# Binder replacements against a YggL family protein

A tyrosine sits on a strand of the target, a YggL family protein from Achromobacter, beside a phenylalanine and a pair of glycines. A 63-residue minibinder meets this site with a strand and its second helix. All structures and binding changes here are computed, not measured.

Target sequence: MPKPKMRTPSFNVPAGKRLDRLTRRQRKKLHVGEFQQFVFEVRALLKEDSSDETLLDSLIDMIESRKLYFGGMVGQSKIDGLVSSAIGSPSDEDRQAVLDWLHKRPEVTEAKAGAFVDAWYGWD

Starting binder: GITIVFRDGGGRVPVPSSESNPYLEEVKRELEAAAAEDEEGERALNFFRLVLRRLRRRLRQQQ

Modelled complex:
């Protein structure tokens, strides 16, 4: 795994279990190890008079071209959502590609992406 | 208005003021069936739930 440790969430692995002692079935059931899923936040500000429909269609095309998922809110001059991967977890390259794509849009005035967070245990 | 977009490529959902939405219930049902089949389905259902939970928190904070 080439990614830095900043993808490691706080350890909320169920009590009494250690990763090195778990079977593959246990890791799959607990969503840890090779079954861990990561997401990152994406936020962008849009020009007030921009058309959201064309931007949204293009965003979905870009997200799906990289085998990513996007879910969130588009409207009120902003984009505010989450990105995950259909296959495994998103990479640093995926996150940068999403940011680069947004920055190229003329209707986007600001875009930011968040750190990778564990989709199962990194919330709350 | 505000539009929620989900990973299935065709999922654009105008968010009503209530939680009840027939399209969202259909998507949830399909994802529950997928989750019963394999890990990819479980990932998709979890992502859907996470998006909805986060959205609800954001809407409450906007007053």
């Amino acid at each position: 795994m080439p990614k830095p440790k900043m993808r490691t969430p706080s350890f909320n692995v169920p009590a009494g279990k250690r990763l090195d002692r778990l079977t593959r079935r246990q890791r799959k059931k607990l969503h840890v190890g090779e079954f861990q899923q990561f997401v990152f936040e994406v936020r962008a500000l849009l020009k007030e008079d921009s058309s959201d429909e064309t931007l949204l269609d293009s965003l979905i095309d870009m997200i799906e071209s990289r085998k990513l998922y996007f879910g969130g809110m588009v409207g009120q001059s902003k984009i505010d959502g989450l990105v995950s991967s259909a296959i495994g977890s998103p990479s640093d390259e995926d996150r940068q590609a999403v940011l680069d794509w947004l920055h190229k849009r003329p209707e986007v005035t600001e875009a930011k992406a968040g750190a990778f967070v564990d989709a199962w245990y990194g919330w709350d | 208005g505000i539009t929620i977009v989900f990973r299935d490529g065709g999922g654009r959902v105008p968010v009503p003021s209530s939680e009840s939405n027939p399209y969202l219930e259909e998507v949830k049902r399909e994802l529950e069936a997928a989750a019963a089949e394999d890990e990819e389905g479980e990932r998709a259902l979890n992502f859907f739930r996470l998006v909805l939970r986060r959205l609800r928190r954001r809407l409450r904070q906007q007053q």

Each trial alters the running best, initially the starting binder, and is compared with it. Replaced residues are always the binder's.

## Leucine in place of Ile4, isoleucine in place of Pro14

Is this variant predicted to be better, worse or tied?

Result: Tied, so neither is kept, nor is the accompanying leucine in place of Ala44. On the strand, Leu4 gains a backbone hydrogen bond to target Gly72. Loop position 14 still makes no lasting contact, and helix position 44 still rests on target Tyr69.

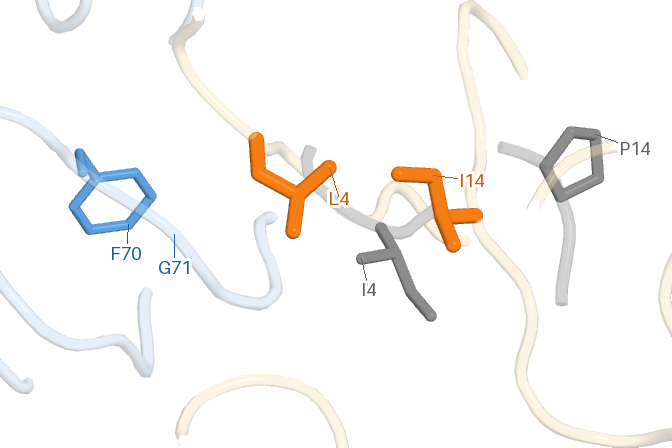
Leu4 and Ile14 near target Phe70 and Gly71, with old side chains gray, new ones orange and target residues blue. Throughout, dashed lines are the polar contacts of just the one model drawn; the description keeps to bonds found in a majority of the models.

## Isoleucine in place of Arg7, glycine in place of Glu39, tyrosine in place of Arg43, arginine in place of Phe47

Is this variant predicted to bind more tightly?

Result: No, far more weakly, and it is dropped. No reliable pose emerges. Phe47, on the second helix, had covered target Val39, Tyr69 to Gly71 and Leu82 to Ser84. A charge probably suits that largely nonpolar patch poorly, though the other replacements may contribute.

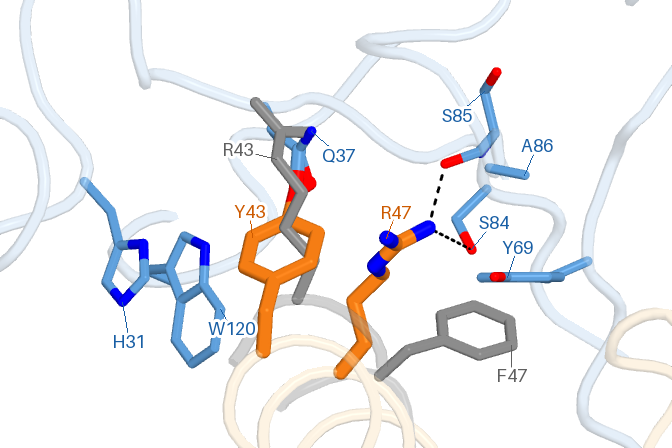
Arg47 and Tyr43 with target Gln37, Tyr69 and Ser84.

## Arginine in place of Asn46

Does this replacement weaken predicted binding?

Result: No, binding looks unaffected, and Asn46 stays. On the second helix, arginine keeps the hydrogen bond to target Ala119's backbone and the contact with Trp120. It also leans on Ala119, to no evident benefit.

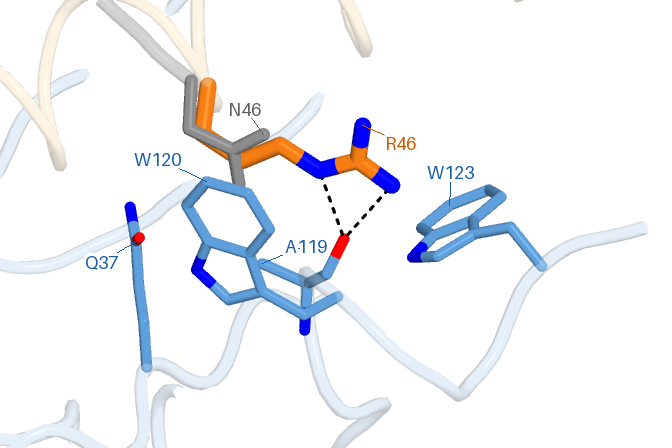
Arg46 with target Ala119 and Trp120.

## Lysine in place of Arg7 and Arg43, methionine in place of Glu42, tyrosine in place of Phe47

Does predicted binding go down after these replacements?

Result: Yes, it goes down, and they are discarded. Lys43 loses arginine's hydrogen bonds to the backbone of target Gln36 and Gly88. Tyr47 bonds to the backbone of target Gly71 and Leu82 but no longer packs against Phe70, Gly71 or Val83. Either loss might outweigh Lys7's new backbone bond to target Phe70; position 42 remains peripheral.

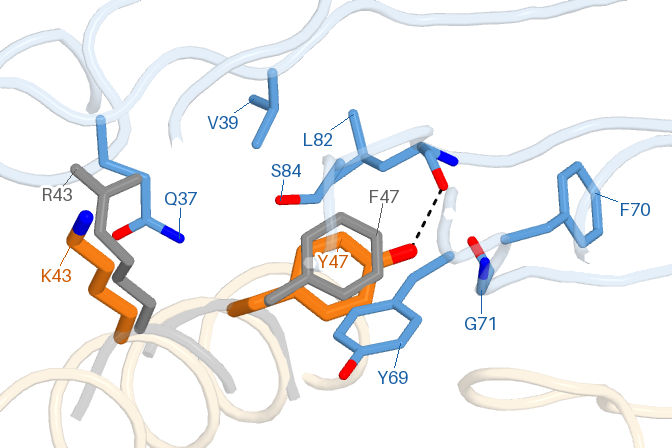
Tyr47 and Lys43 with target Gln37, Gly71 and Leu82.

## Threonine in place of Leu55

Better, worse or tied: how does the prediction fall?

Result: Better, giving a new running best. Both side chains touch target Met73, but now binder Arg58 and Leu59 reach it too, and Arg54 bonds to target Asp80's backbone. The smaller residue may let the helix settle closer.

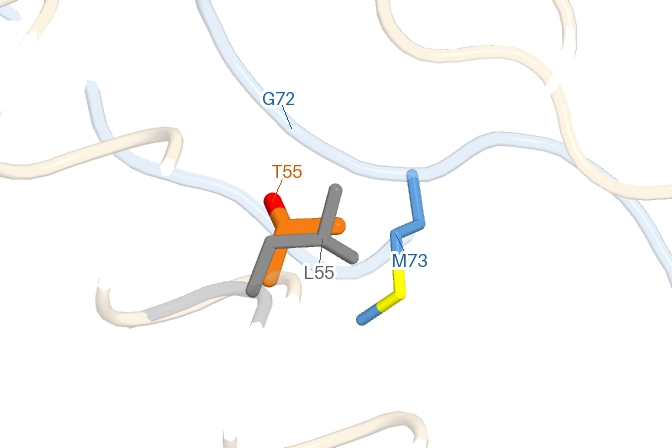
Thr55 with target Gly72 and Met73.

## Leucine in place of Arg7

Does leucine here tighten predicted binding?

Result: No, it is essentially unchanged, and Arg7 stays. This strand position leaves target Tyr69 for the nonpolar Leu59, Ile60, Ile63 and Phe70, adding a backbone bond to Phe70. Lost contacts, including binder Arg58's salt bridge to target Glu41, may offset that.

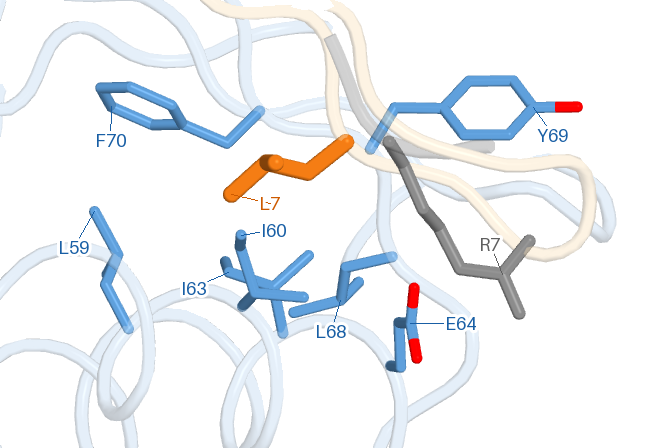
Leu7 with target Leu59, Ile60, Ile63 and Phe70.

## Leucine in place of Thr3

Is this replacement expected to weaken binding?

Result: No, binding looks unaffected, and Thr3 stays. The strand trades a backbone bond with target Val74 for packing against Ile60 and Phe70, while binder Arg58 loses hold of target Glu41 and Met73.

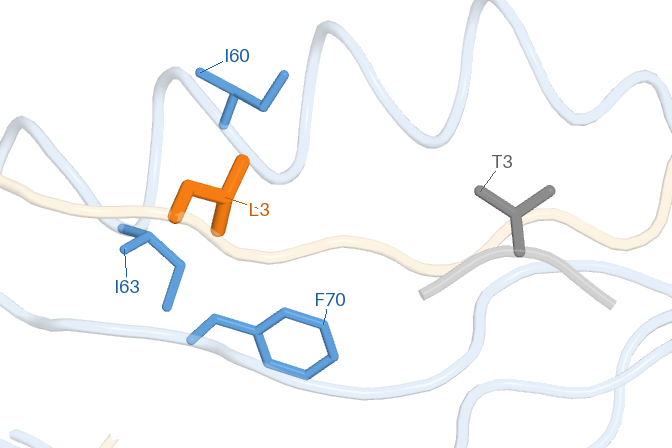
Leu3 with target Ile60, Ile63 and Phe70.

## Methionine in place of Glu42, lysine in place of Asn46, tyrosine in place of Phe47, histidine in place of Val51

Does modelled binding fall with these helix replacements?

Result: Yes, sharply, and none is kept. The pose becomes uncertain. Phe47 and Val51 both lay against target Gly71 and Leu82, where larger, more polar side chains may not fit, but no single replacement can be blamed.

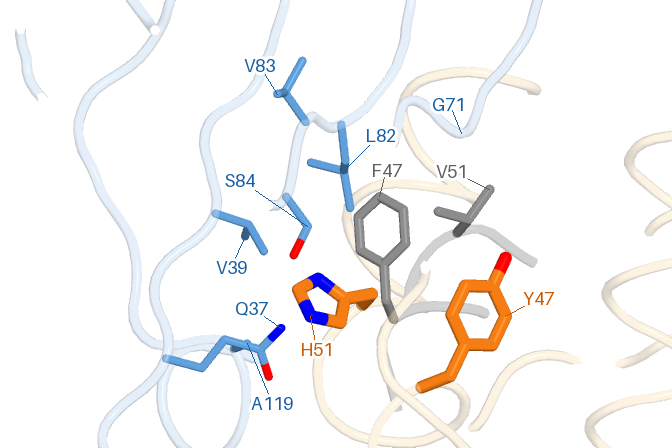
Tyr47 and His51, laid onto the earlier pose, with target Gly71 and Leu82.

## Lysine in place of Asn46

Is lysine alone predicted to be better, worse or tied?

Result: Tied, so Asn46 stays. Lysine lies against target Ala119 and Trp120 without asparagine's hydrogen bond, suggesting that bond is dispensable.

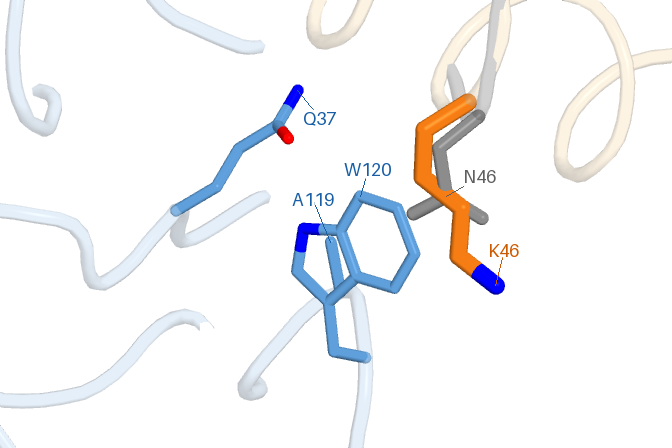
Lys46 with target Ala119 and Trp120.

## Arginine in place of Ile4, aspartate in place of Glu39, tyrosine in place of Gln62

Does this variant bind more tightly in the model?

Result: No, about equally, and it is set aside. Arg4 reaches target Ile60, Asp39 forms a salt bridge with target Lys28, and Tyr62 touches target Met73 and Lys78 while bonding to Asp80. Binder Phe47 loses target Gly71, however, so gains and losses may cancel.

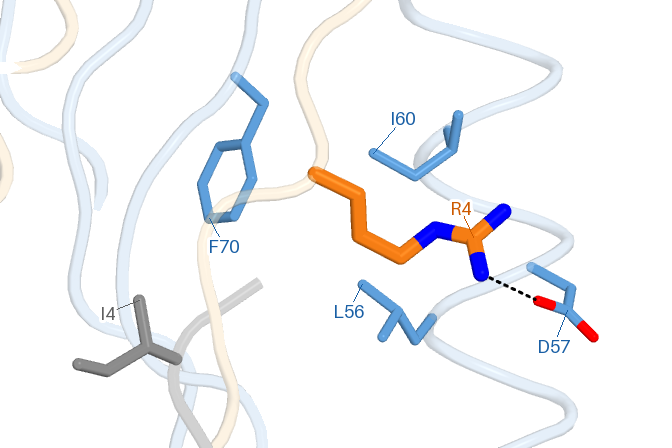
Arg4 with target Ile60 and Phe70.

## Tyrosine in place of Arg43

Does tyrosine here weaken predicted binding?

Result: No, binding looks unaffected, and Arg43 stays. This helix position keeps its contact with target Gln37, swaps a hydrogen bond from Gly88's backbone to Phe35's, and reaches Trp120. Arginine's charge seems inessential.

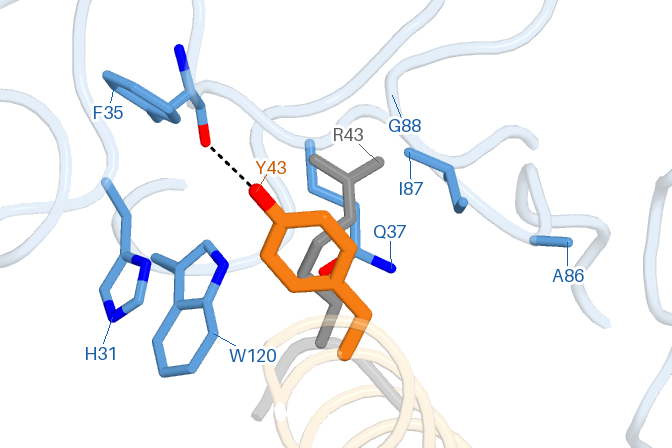
Tyr43 with target Phe35, Gln37 and Trp120.

## Leucine in place of Ile2 and Thr3, arginine in place of Asn46

Does predicted binding go down with this combination?

Result: No, it goes up, making a new running best. Position 2 moves from target Met73 and Gln76 to Tyr69, forming backbone bonds with Leu68 and Phe70. Leu3 packs against target Leu59, Ile60 and Phe70, and Arg46 against Ala119 and Trp120. Leu3 and Arg46 each tied alone, so the gain may come from Leu2 or the combination.

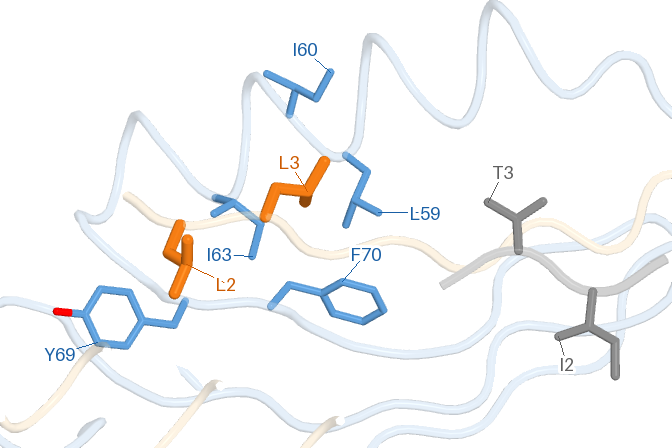
Leu3 and Leu2 with target Ile60, Tyr69 and Phe70.

## Leucine in place of Arg7 and Asp8, serine in place of Val51, methionine in place of Gln62

Does the model call this variant better, worse or tied?

Result: Better, and it becomes the running best. The pose shifts, returning Leu2 to target Met73. Position 7 gives up a salt bridge with target Asp52 to cover Leu59, Ile60, Ile63 and Phe70, bonding to Phe70's backbone. Loop position 8 exchanges a backbone bond with target Val74 for packing on Tyr69. Ser51 retains target Gly71 and Leu82, while Met62 lies against target Lys78, which glutamine had hydrogen-bonded. Better nonpolar coverage may explain the shared gain.

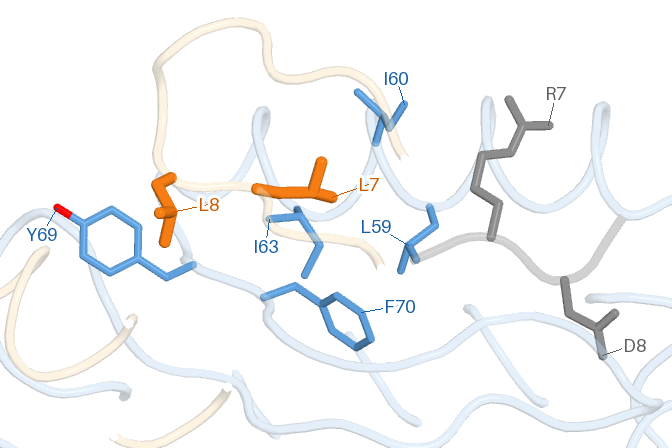
Leu7 and Leu8 with target Ile60, Ile63, Tyr69 and Phe70.

## Serine in place of Ala44

Is the serine variant expected to bind more tightly?

Result: Yes, and it becomes the running best. Both residues rest on target Tyr69, and binder Arg43 loses a bond to target Gln36's backbone, so the contacts do not explain the gain.

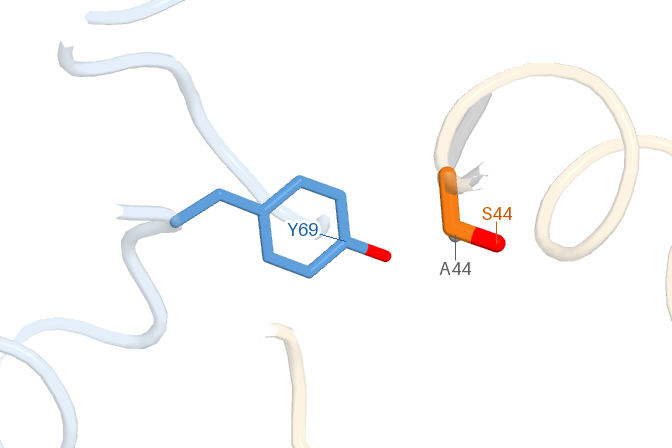
Ser44 with target Tyr69.

## Leucine in place of Glu42, tryptophan in place of Arg54, phenylalanine in place of Leu59, tyrosine in place of Gln61

Do these helix replacements weaken predicted binding?

Result: Yes, greatly, and they are dropped. Trp54 reaches target Trp123 but forfeits arginine's salt bridges with Glu41 and Asp80, a plausible cause that is not tested alone. Phe59 still touches target Met73, while positions 42 and 61 make little or no contact.

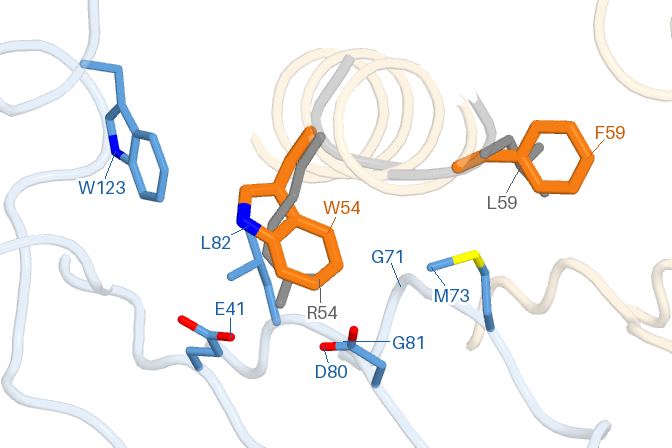
Trp54 and Phe59 with target Glu41, Met73, Asp80 and Trp123.

## Phenylalanine in place of Ile4, glutamate in place of Lys28, alanine in place of Ser44

Does computed binding go down here?

Result: Yes, it goes down, and the running best stands. Phe4 presses on target Gly72, which isoleucine only grazed, and binder Ser51 loses target Leu82. Position 28, on the first helix, makes no lasting contact. Ala44 still touches target Tyr69 but undoes a favorable replacement.

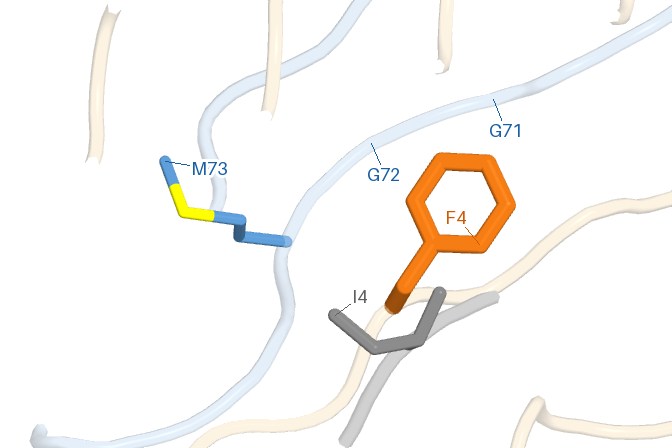
Phe4 with target Gly71, Gly72 and Met73.

## Proline in place of Gly9

Is proline predicted to be better, worse or tied?

Result: Worse, so Gly9 stays. Proline packs on target Tyr69, which glycine only brushed, and binder Ser44 switches from packing on that tyrosine to hydrogen-bonding with it. The loop may need glycine's flexibility.

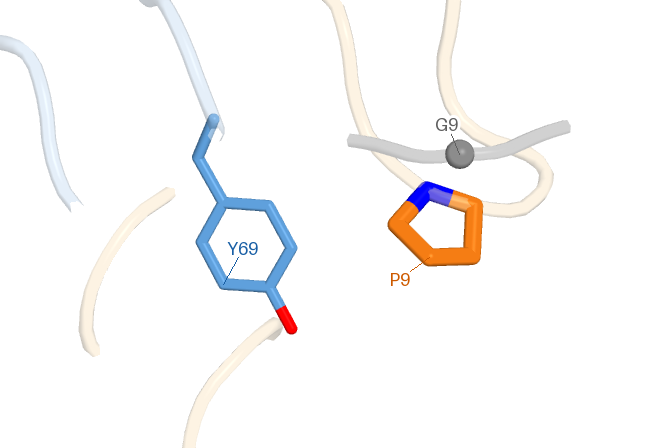
Pro9 with target Tyr69.

## Phenylalanine in place of Ile4

Does phenylalanine alone tighten predicted binding?

Result: No, binding is far weaker, and Ile4 stays. The ring meets target Gly72, while binder Ser44 loses target Tyr69 and Ser51 loses Leu82. Its rigid bulk may nudge the helix out of position.

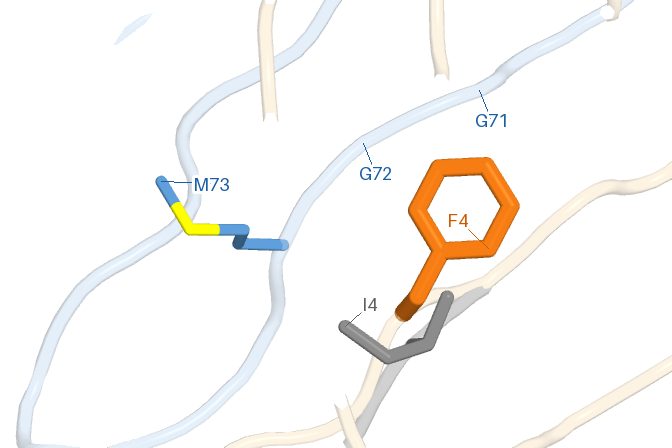
Phe4 alone, with target Gly71, Gly72 and Met73.

## Phenylalanine in place of Ile4, threonine in place of Glu37, alanine in place of Ser44

Does this combination weaken modelled binding?

Result: Yes, greatly, and it is discarded. Phe4 again meets target Gly72, binder Ser51 again loses target Leu82, and binder Phe6 loses target Gly71. Thr37, on the first helix, makes no lasting contact, and Ala44 keeps target Tyr69. Phe4 is the likeliest cause.

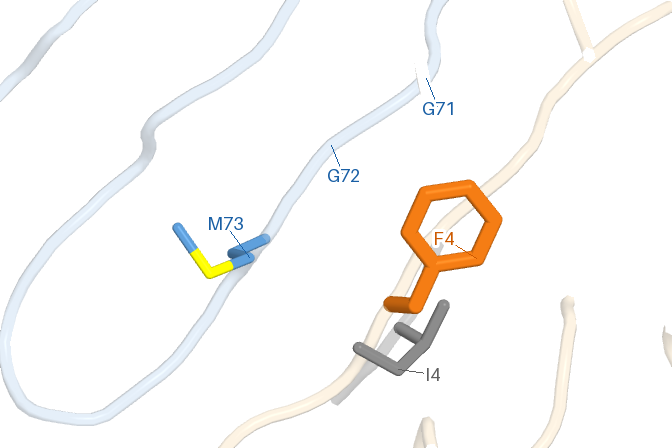
Phe4 in this variant, with target Gly71, Gly72 and Met73.

## What this target wants

The overall best carries Leu2, Leu3, Leu7, Leu8, Ser44, Arg46, Ser51, Thr55 and Met62. It is predicted to bind far better than the starting binder, with a confidently modelled interface.

Final binder: GLLIVFLLGGGRVPVPSSESNPYLEEVKRELEAAAAEDEEGERSLRFFRLSLRRTRRRLRQMQ

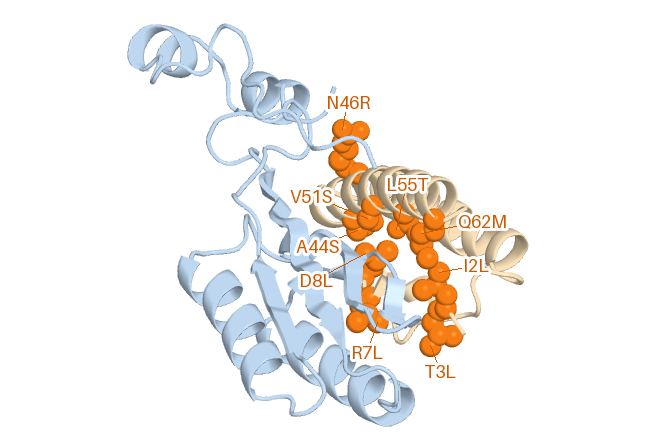
The final complex, target pale blue and binder pale orange, with changed side chains as orange spheres.

The predictions favor a binder strand whose backbone pairs with target Phe70, Gly72 and Val74. Nonpolar Val5 and Leu7 cover target Leu56, Ile60, Ile63 and Phe70, and Leu8 rests on Tyr69.

On the binder's helix, they favor Phe47 on the patch around target Val39 and Leu82, and Arg54 facing target Glu41 and Asp80, though neither was replaced alone. Small polar residues suit position 44, beside target Tyr69, and position 55, beside Met73; serine also fits at 51. Positions 43 and 46 tolerate some variety.

The predictions argue against phenylalanine at binder position 4 and proline at 9 and, less certainly, against tyrosine or arginine at 47, histidine at 51 and tryptophan at 54.